Designing an antibody Fv against a Streptomyces acyl carrier protein

A phenylalanine stands out from one helix of the target, an acyl carrier protein from Streptomyces, and several side chains of the starting antibody Fv gather around its ring. All structures and binding outcomes described here are computed predictions, not laboratory measurements.

Target sequence: MFDEMRSQMSQTPGTENGADRIPELWAEVLGAGSDPNLGFLENGGDSFRALTLSTRIHEETGVEIDFLDILESENVHALRDLLRSAADSS

Starting Fv: VH: EVQLVQSGAEVKKPGSSVKVSCKASGGNFRNSIISWVRQAPGQGLEWMGVILPLYGLTDYAQKFQGRVTITADESTSTAYMELSSLRSEDTAVYYCARSENPLSLFNILYWGQGTLVTVSS VL: NFMLTQPHSVSESPGKTVTISCTRSSGSIGTSSVQWYQQRPGSAPTTVIYRNSNRASGVPDRFSGSIDSSSNSASLTISGLKTEDEADYYCQSYDPQLPQKVFGGGTKLTVL

Here is the predicted structure of the unmutated complex.
Amino acid sequence: MFDEMRSQMSQTPGTENGADRIPELWAEVLGAGSDPNLGFLENGGDSFRALTLSTRIHEETGVEIDFLDILESENVHALRDLLRSAADSS
Amino acid sequence: EVQLVQSGAEVKKPGSSVKVSCKASGGNFRNSIISWVRQAPGQGLEWMGVILPLYGLTDYAQKFQGRVTITADESTSTAYMELSSLRSEDTAVYYCARSENPLSLFNILYWGQGTLVTVSS
Amino acid sequence: NFMLTQPHSVSESPGKTVTISCTRSSGSIGTSSVQWYQQRPGSAPTTVIYRNSNRASGVPDRFSGSIDSSSNSASLTISGLKTEDEADYYCQSYDPQLPQKVFGGGTKLTVL
């Protein structure tokens, strides 16, 4: 019991780069019906929605992502990886 | 010091158009974000739209879609808002508002002095 | 689509503390940052708080902003009230799906 509780508590110290927030932020901008396996543009994204998502990511994480890279994202996981890479090179 | 200076008050007839200018000084106009907000007499603030001059990108509130056009001229550091098919309900003070850097898309740091547009027959 | 609801008016005595609320009708208040603007009679608005809690340049320390997820609201708190604080106050956020700025209806602060 205590070992299991300890393991659960130690698995989720806050994700410092905020990549775990990306699926939620993506859905905030594109809508709850968006498909995480489709690209940003395929989900009905556009330049202003990409700028909105870039702004939201920066507000949440402090990491700056070029909105053009968001437009070109092939799926939500590619964007998550981009944030992790940008945060690590800080 | 960022400053926004707007064109003077206008009196217009219903059905006409008005074009309000907003000249920016200080800061980097190209990288700025210019919003337009209006306030009818005794009423609250109402967002109309935005331009990002660097990208030439605009967006408009649904209520004004089809009637409002927002533009920018980098050579003069001036933004413009044109509202067409004016009605008496469009009588308001029109403000331009500025923030810096595209990453600050939805806040406002600097406000113009306002331009009263009166629509009456 | 959401609305921001503010009390129509609040009043308090000089030297005291007032809190102006801004309640979001749907979705979480924490989803989008909240700004606060002051508008004195006959004047353009000026920015007092941006990104929930940051004071704009020249704004005194007695102005503070906060958000509260339990009441789904933002608050502007003004301590040590002065007569020059008498103004209309607007909160503002944005809807990321539209996207567009959303203003609260405004609160008239009277300093008695």

HC and LC mark the binder's heavy and light chains, each numbered sequentially, and residues without either label belong to the target.

That phenylalanine is Phe48. With Leu51 and Phe67 it forms a nonpolar patch under CDR-H2. CDR-H3 follows the helix past Thr52 and Thr55 to His58, while the light chain meets Glu28, Val29, Arg49, Arg56 and Glu59. Each variant makes one change to the baseline, the best design so far, and is compared with it.

1. Q: Would you expect HC T58W to loosen the binder's hold on the target? A: No, it is predicted to tighten it. In CDR-H2, both the small threonine and the bulky tryptophan only graze Phe48, so the contacts do not explain the gain. The change joins the baseline.

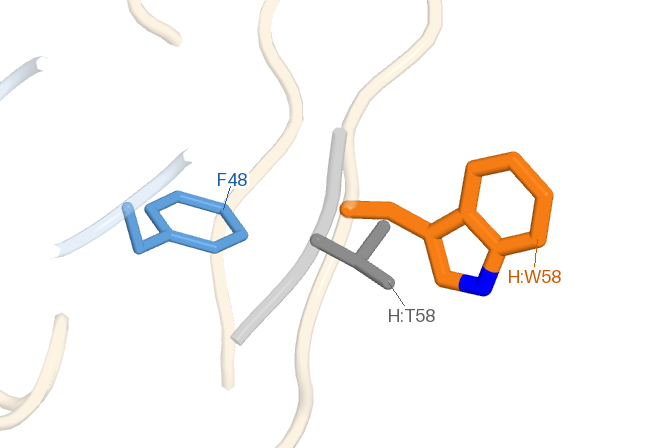
HC T58W beside Phe48, with the old side chain gray, the new one orange and the target blue. Only one of the repeated predictions is pictured each time, with dashes for its possible hydrogen bonds; only those that persist from model to model count as bonds in the text.

2. Q: How would you summarise the effect of HC L103Y on binding? A: Predicted binding is greatly enhanced. The leucine in CDR-H3 rests against Ser54, His58 and Glu64. Tyrosine keeps His58 and Glu64, reaches Ile65 and hydrogen-bonds through its backbone to Thr55. New hydrogen bonds also link the HC Leu105 backbone to Thr55 and LC Arg51 to His58. A broad ring probably covers the end of the helix better and helps seat the loop. This change is kept.

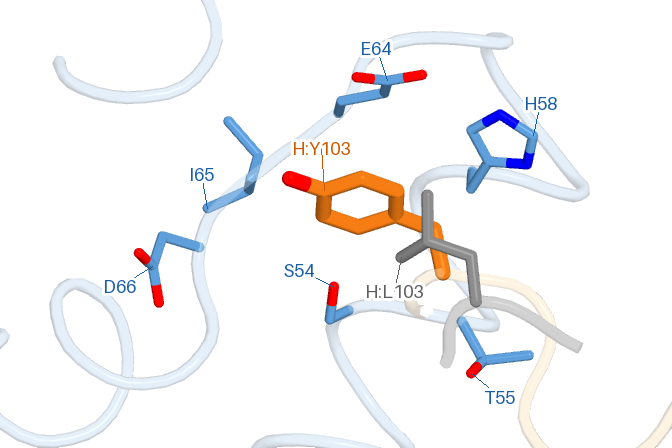
HC L103Y among target Ser54, Thr55, His58, Glu64 and Ile65.

3. Q: Where does HC S104T stand relative to the baseline? A: About level in predicted binding. This CDR-H3 serine brushes Thr55 and His58, and threonine brushes only Thr55. HC Leu105 loses its Leu51 contact, and the backbone hydrogen bond to Thr55 passes from it to HC Pro102. The loop seems to absorb the extra methyl group without net benefit, and serine stays.

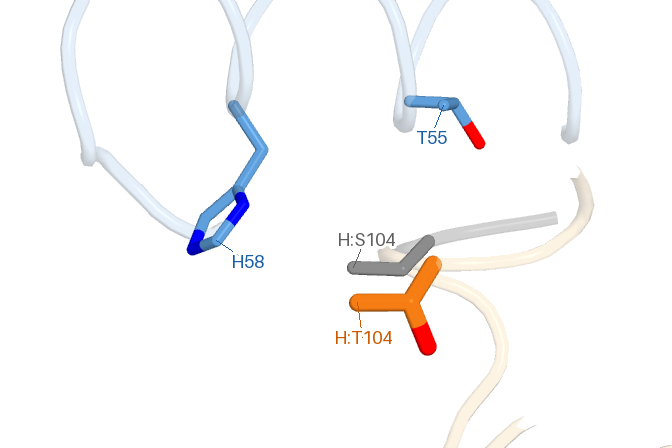
HC S104T near target Thr55 and His58.

4. Q: Should HC Y103K weaken the binder's grip? A: Yes, the modelled grip weakens. Lysine still lies against His58 but gives up Glu64, Ile65 and the backbone bond to Thr55. A positive charge might look attractive near Glu64, yet no salt bridge appears. This spot apparently values a ring's flat surface over a flexible, charged chain, so tyrosine remains.

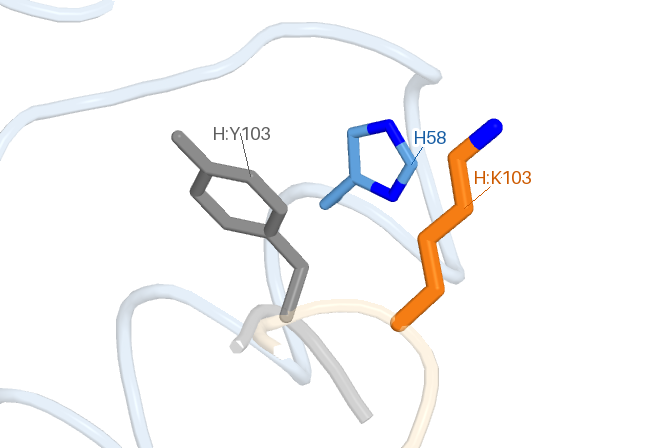
HC Y103K beside target His58, with the old binder laid onto the new pose.

5. Q: What is the binding consequence of HC F106S? A: Reduced binding is predicted. The CDR-H3 phenylalanine sits against Thr52, whereas serine hydrogen-bonds to Glu59. HC Tyr55 picks up Asp66 and Leu68, but HC Tyr103 leaves His58 and LC Tyr94 leaves Arg56. The new contacts probably cannot repay the loss of nonpolar bulk in the middle of the interface. The baseline stands.

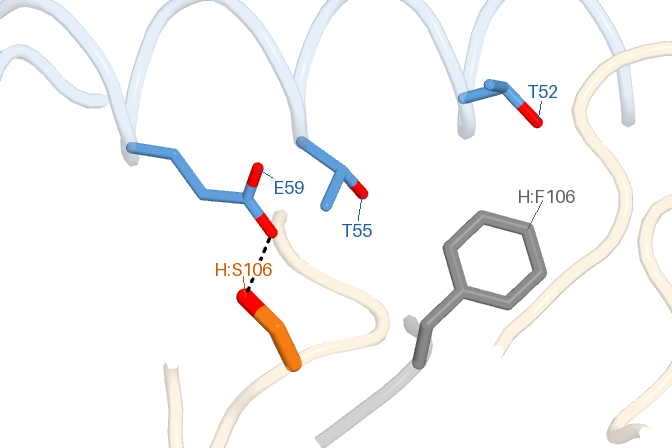
HC F106S with target Thr52, Thr55 and Glu59.

6. Q: How does LC P96L compare with the baseline? A: It comes out ahead in predicted binding. In the baseline, this CDR-L3 proline only skims Glu28, Val29 and Thr52, while leucine settles against them all. HC Leu105 also gains Thr52, and HC Phe106 gains Thr55 and Arg56. The longer nonpolar side chain likely fills spare room, outweighing the lost hydrogen bonds from LC Arg51 to His58 and LC Tyr94 to Glu59. Leucine is carried forward.

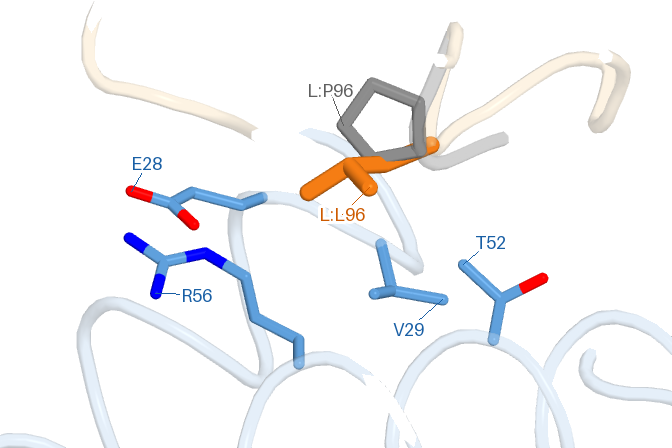
LC P96L among target Glu28, Val29, Thr52 and Arg56.

7. Q: Would you expect LC Y94F to loosen the hold? A: No, the computed hold is about the same. This CDR-L3 tyrosine leans on Thr52, which phenylalanine touches more lightly. The tyrosine's bond to Glu59 is already absent from the baseline, which may be why its hydroxyl is dispensable. The change is not adopted.

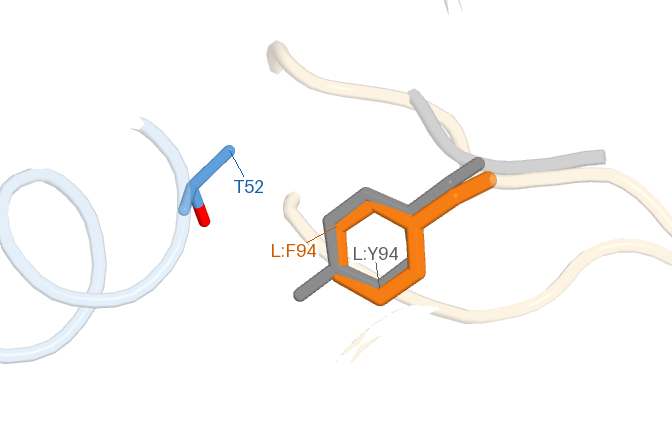
LC Y94F beside target Thr52.

8. Q: In brief, what does HC L57I do to binding? A: It leaves predicted binding essentially unaltered. Leucine in CDR-H2 contacts Ser47, Phe48 and Phe67, while isoleucine contacts Phe48 and Leu51. These equally sized side chains seem to offer comparable ways of covering the nonpolar patch. Leucine stays.

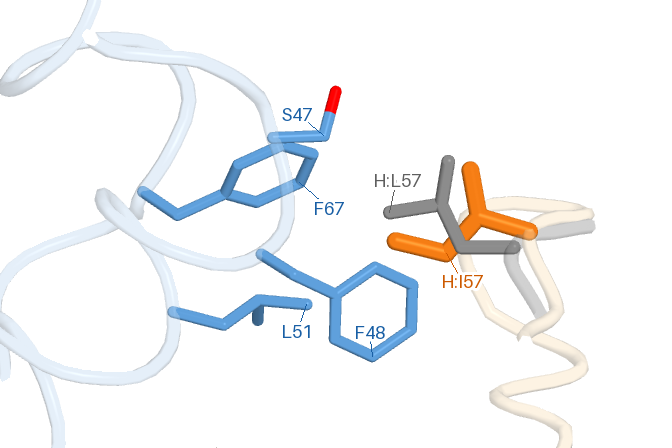
HC L57I among target Ser47, Phe48, Leu51 and Phe67.

9. Q: Where would you place HC Y103F against the baseline? A: The prediction puts them roughly level. Both rings lie against His58 and Glu64. Phenylalanine also reaches Ile65, and LC Arg51 gains a hydrogen bond to His58 and a salt bridge with Glu59. Taken with the leucine and lysine results, this suggests that the ring matters more than its hydroxyl. The baseline keeps tyrosine.

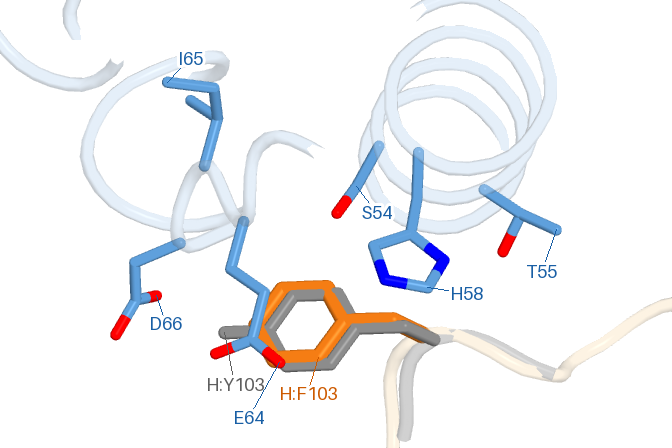
HC Y103F with target Thr55, His58, Glu64 and Ile65.

10. Q: Is HC L57Y likely to loosen the binder's hold? A: Yes, the predicted hold is far looser. Tyrosine keeps the leucine's contact with Ser47 and adds Leu51, but loses Phe48 and Phe67. HC Val50 and HC Leu52 also come off Phe48, although HC Phe106 now reaches it. Since isoleucine is tolerated here, the likely trouble is a ring too large for the snug arrangement around Phe48. The change is dropped.

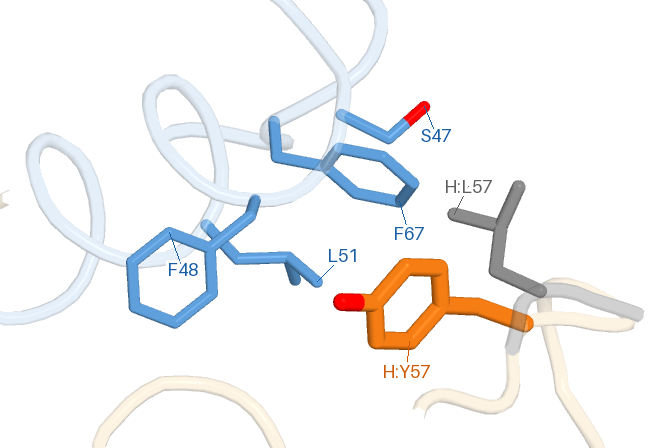
HC L57Y among target Ser47, Phe48, Leu51 and Phe67.

11. Q: How would you sum up binding for LC G30S? A: It is predicted to decline. Glycine and serine at this CDR-L1 position both make only glancing contact with Arg56. Elsewhere, LC Tyr94 regains its bond to Glu59, but HC Leu105 loses Thr52 and Thr55, and HC Phe106 loses Thr55. Glycine may permit a backbone shape that seats the whole Fv better, though the local contacts reveal no cause. Glycine is retained.

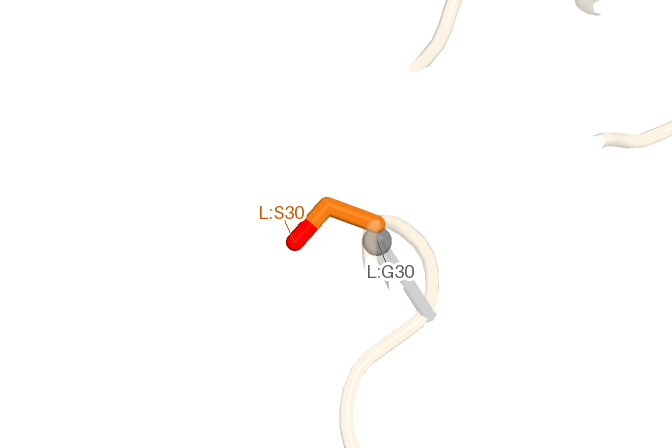
LC G30S, with no target residue close enough to be drawn.

12. Q: Where does HC N107Y stand relative to the baseline? A: Ahead, in modelled binding. Neither asparagine nor tyrosine at this CDR-H3 position touches the target consistently. The LC Ser33 backbone gains a hydrogen bond to Glu59, while LC Arg51 eases away from that glutamate. The benefit may be indirect, perhaps through support of the loop, but the contacts leave this open. The change enters the baseline.

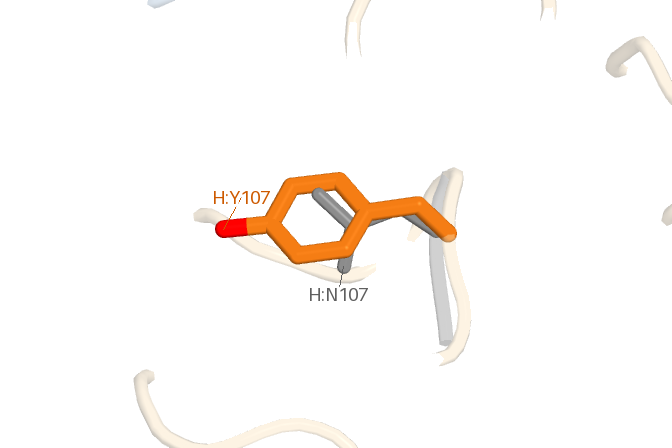
HC N107Y, with no target residue near enough to be shown.

13. Q: Would you expect LC R51K to weaken the grip? A: No, the predicted grip hardly differs. This CDR-L2 arginine just reaches His58 and Glu59, and lysine just reaches Glu59. Both offer a flexible, positively charged chain beside an acidic residue, which plausibly makes them interchangeable. Arginine remains.

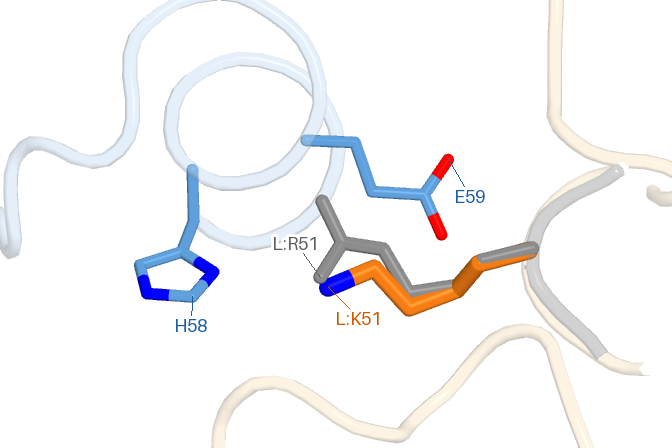
LC R51K near target His58 and Glu59.

14. Q: What does LC Y94F do to binding on the present baseline? A: Computed binding is again about unaltered. This time both rings rest on Thr52, while HC Tyr55 loses its contact with Leu51. The repeat supports the idea that the hydroxyl adds little once LC Leu96 is in place. Tyrosine stays.

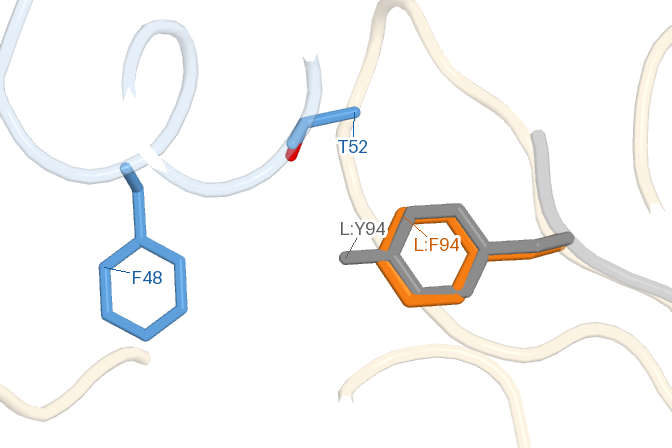
LC Y94F with target Phe48 and Thr52.

15. Q: How does LC T31S rank beside the baseline? A: About level in predicted binding. Threonine and serine in CDR-L1 make the same hydrogen bond to Arg56. That bond comes from the binder's backbone, so threonine's methyl group is probably not needed. The baseline is unchanged.

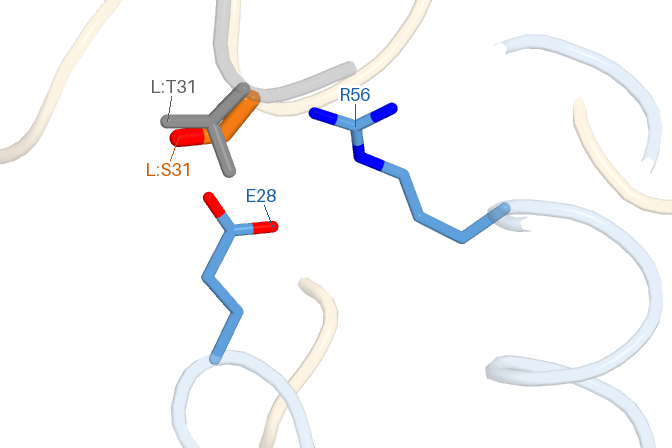
LC T31S near target Glu28 and Arg56.

16. Q: Should LC S33H loosen the hold on the target? A: Yes, it is predicted to loosen it. This CDR-L1 serine hydrogen-bonds to Glu59 through both its backbone and its side chain. Histidine presses against Glu59 and keeps a side-chain bond, but the backbone bond disappears. Its larger ring may hold the glutamate away from the main chain. Serine is kept.

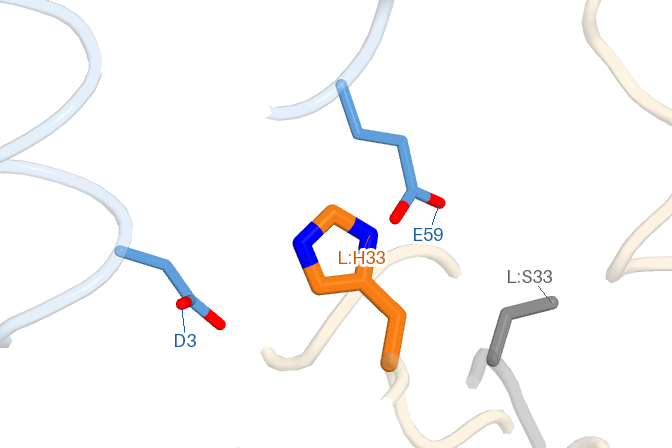
LC S33H with target Asp3 and Glu59.

17. Q: What is the binding consequence of HC F106T? A: Modelled binding is reduced. Phenylalanine now spans Thr52, Thr55, Arg56 and Glu59, whereas threonine rests only on Thr55 and hydrogen-bonds to Glu59. LC Arg51 gains a salt bridge with Glu59, but the backbone bonds from LC Ser33 to Glu59 and LC Leu98 to Arg49 are lost. As with serine, a small polar group seems a poor substitute for the ring, which stays.

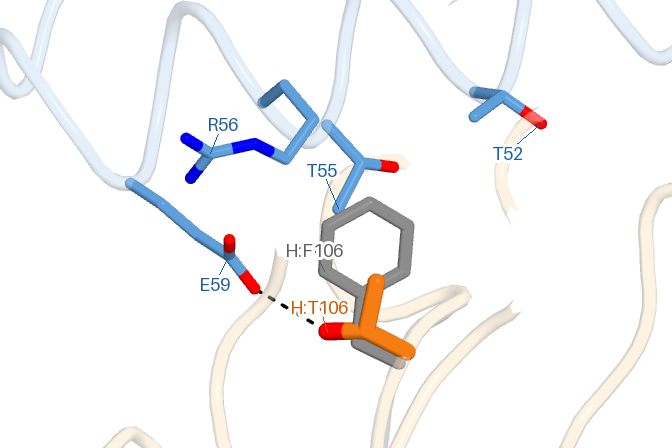
HC F106T among target Thr52, Thr55, Arg56 and Glu59.

18. Q: Where would you place LC R51Y against the baseline? A: Behind it in predicted binding. Tyrosine lies against Glu59, where arginine only brushes that residue and His58, so closer contact is no guarantee of improvement. Because lysine is tolerated, the cost may come from losing the positive charge or from adding a rigid ring. The change is set aside.

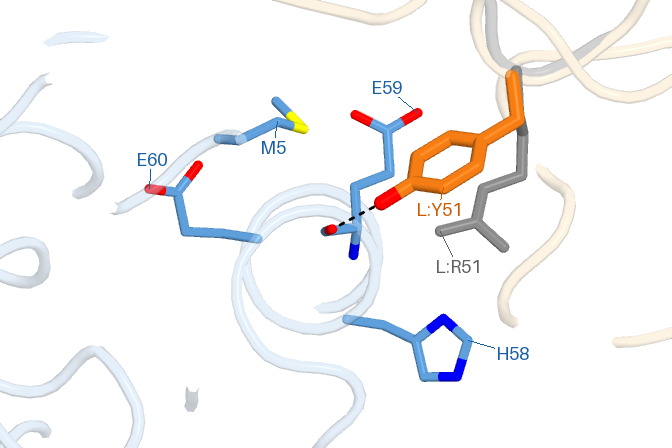
LC R51Y near target Met5, His58, Glu59 and Glu60.

The best design overall carries HC T58W, HC L103Y, HC N107Y and LC P96L. It is predicted to bind far better than the start, and its interface is modelled with confidence.

Final Fv: VH: EVQLVQSGAEVKKPGSSVKVSCKASGGNFRNSIISWVRQAPGQGLEWMGVILPLYGLWDYAQKFQGRVTITADESTSTAYMELSSLRSEDTAVYYCARSENPYSLFYILYWGQGTLVTVSS VL: NFMLTQPHSVSESPGKTVTISCTRSSGSIGTSSVQWYQQRPGSAPTTVIYRNSNRASGVPDRFSGSIDSSSNSASLTISGLKTEDEADYYCQSYDLQLPQKVFGGGTKLTVL

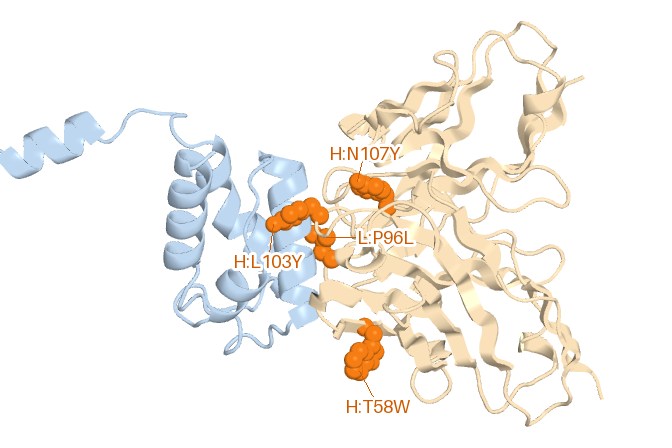
The final complex, with the target pale blue, the binder pale orange and the side chains that differ from the start as orange spheres.

The predictions favor a binder that lays nonpolar side chains along the target helix from Phe48 to Glu59. HC Val50, HC Leu52, HC Tyr55 and a leucine or isoleucine at HC 57 cover the patch formed by Phe48, Leu51 and Phe67. HC Leu105 and HC Phe106 cover Thr52 and Thr55, tyrosine or phenylalanine at HC 103 meets His58 and Glu64, and leucine at LC 96 reaches Glu28 and Val29.

Around that core, they favor a small serine at LC 33 bonding to Glu59, glycine at LC 30, and arginine or lysine at LC 51. Backbone bonds from the light chain to Arg49 and Arg56 complete the polar rim. HC Trp58 and HC Tyr107 are also preferred, for reasons the contacts do not show. The changes predicted to weaken binding, and so to avoid, are tyrosine at HC 57 above all, small polar residues at HC 106, lysine at HC 103, serine at LC 30, histidine at LC 33 and tyrosine at LC 51.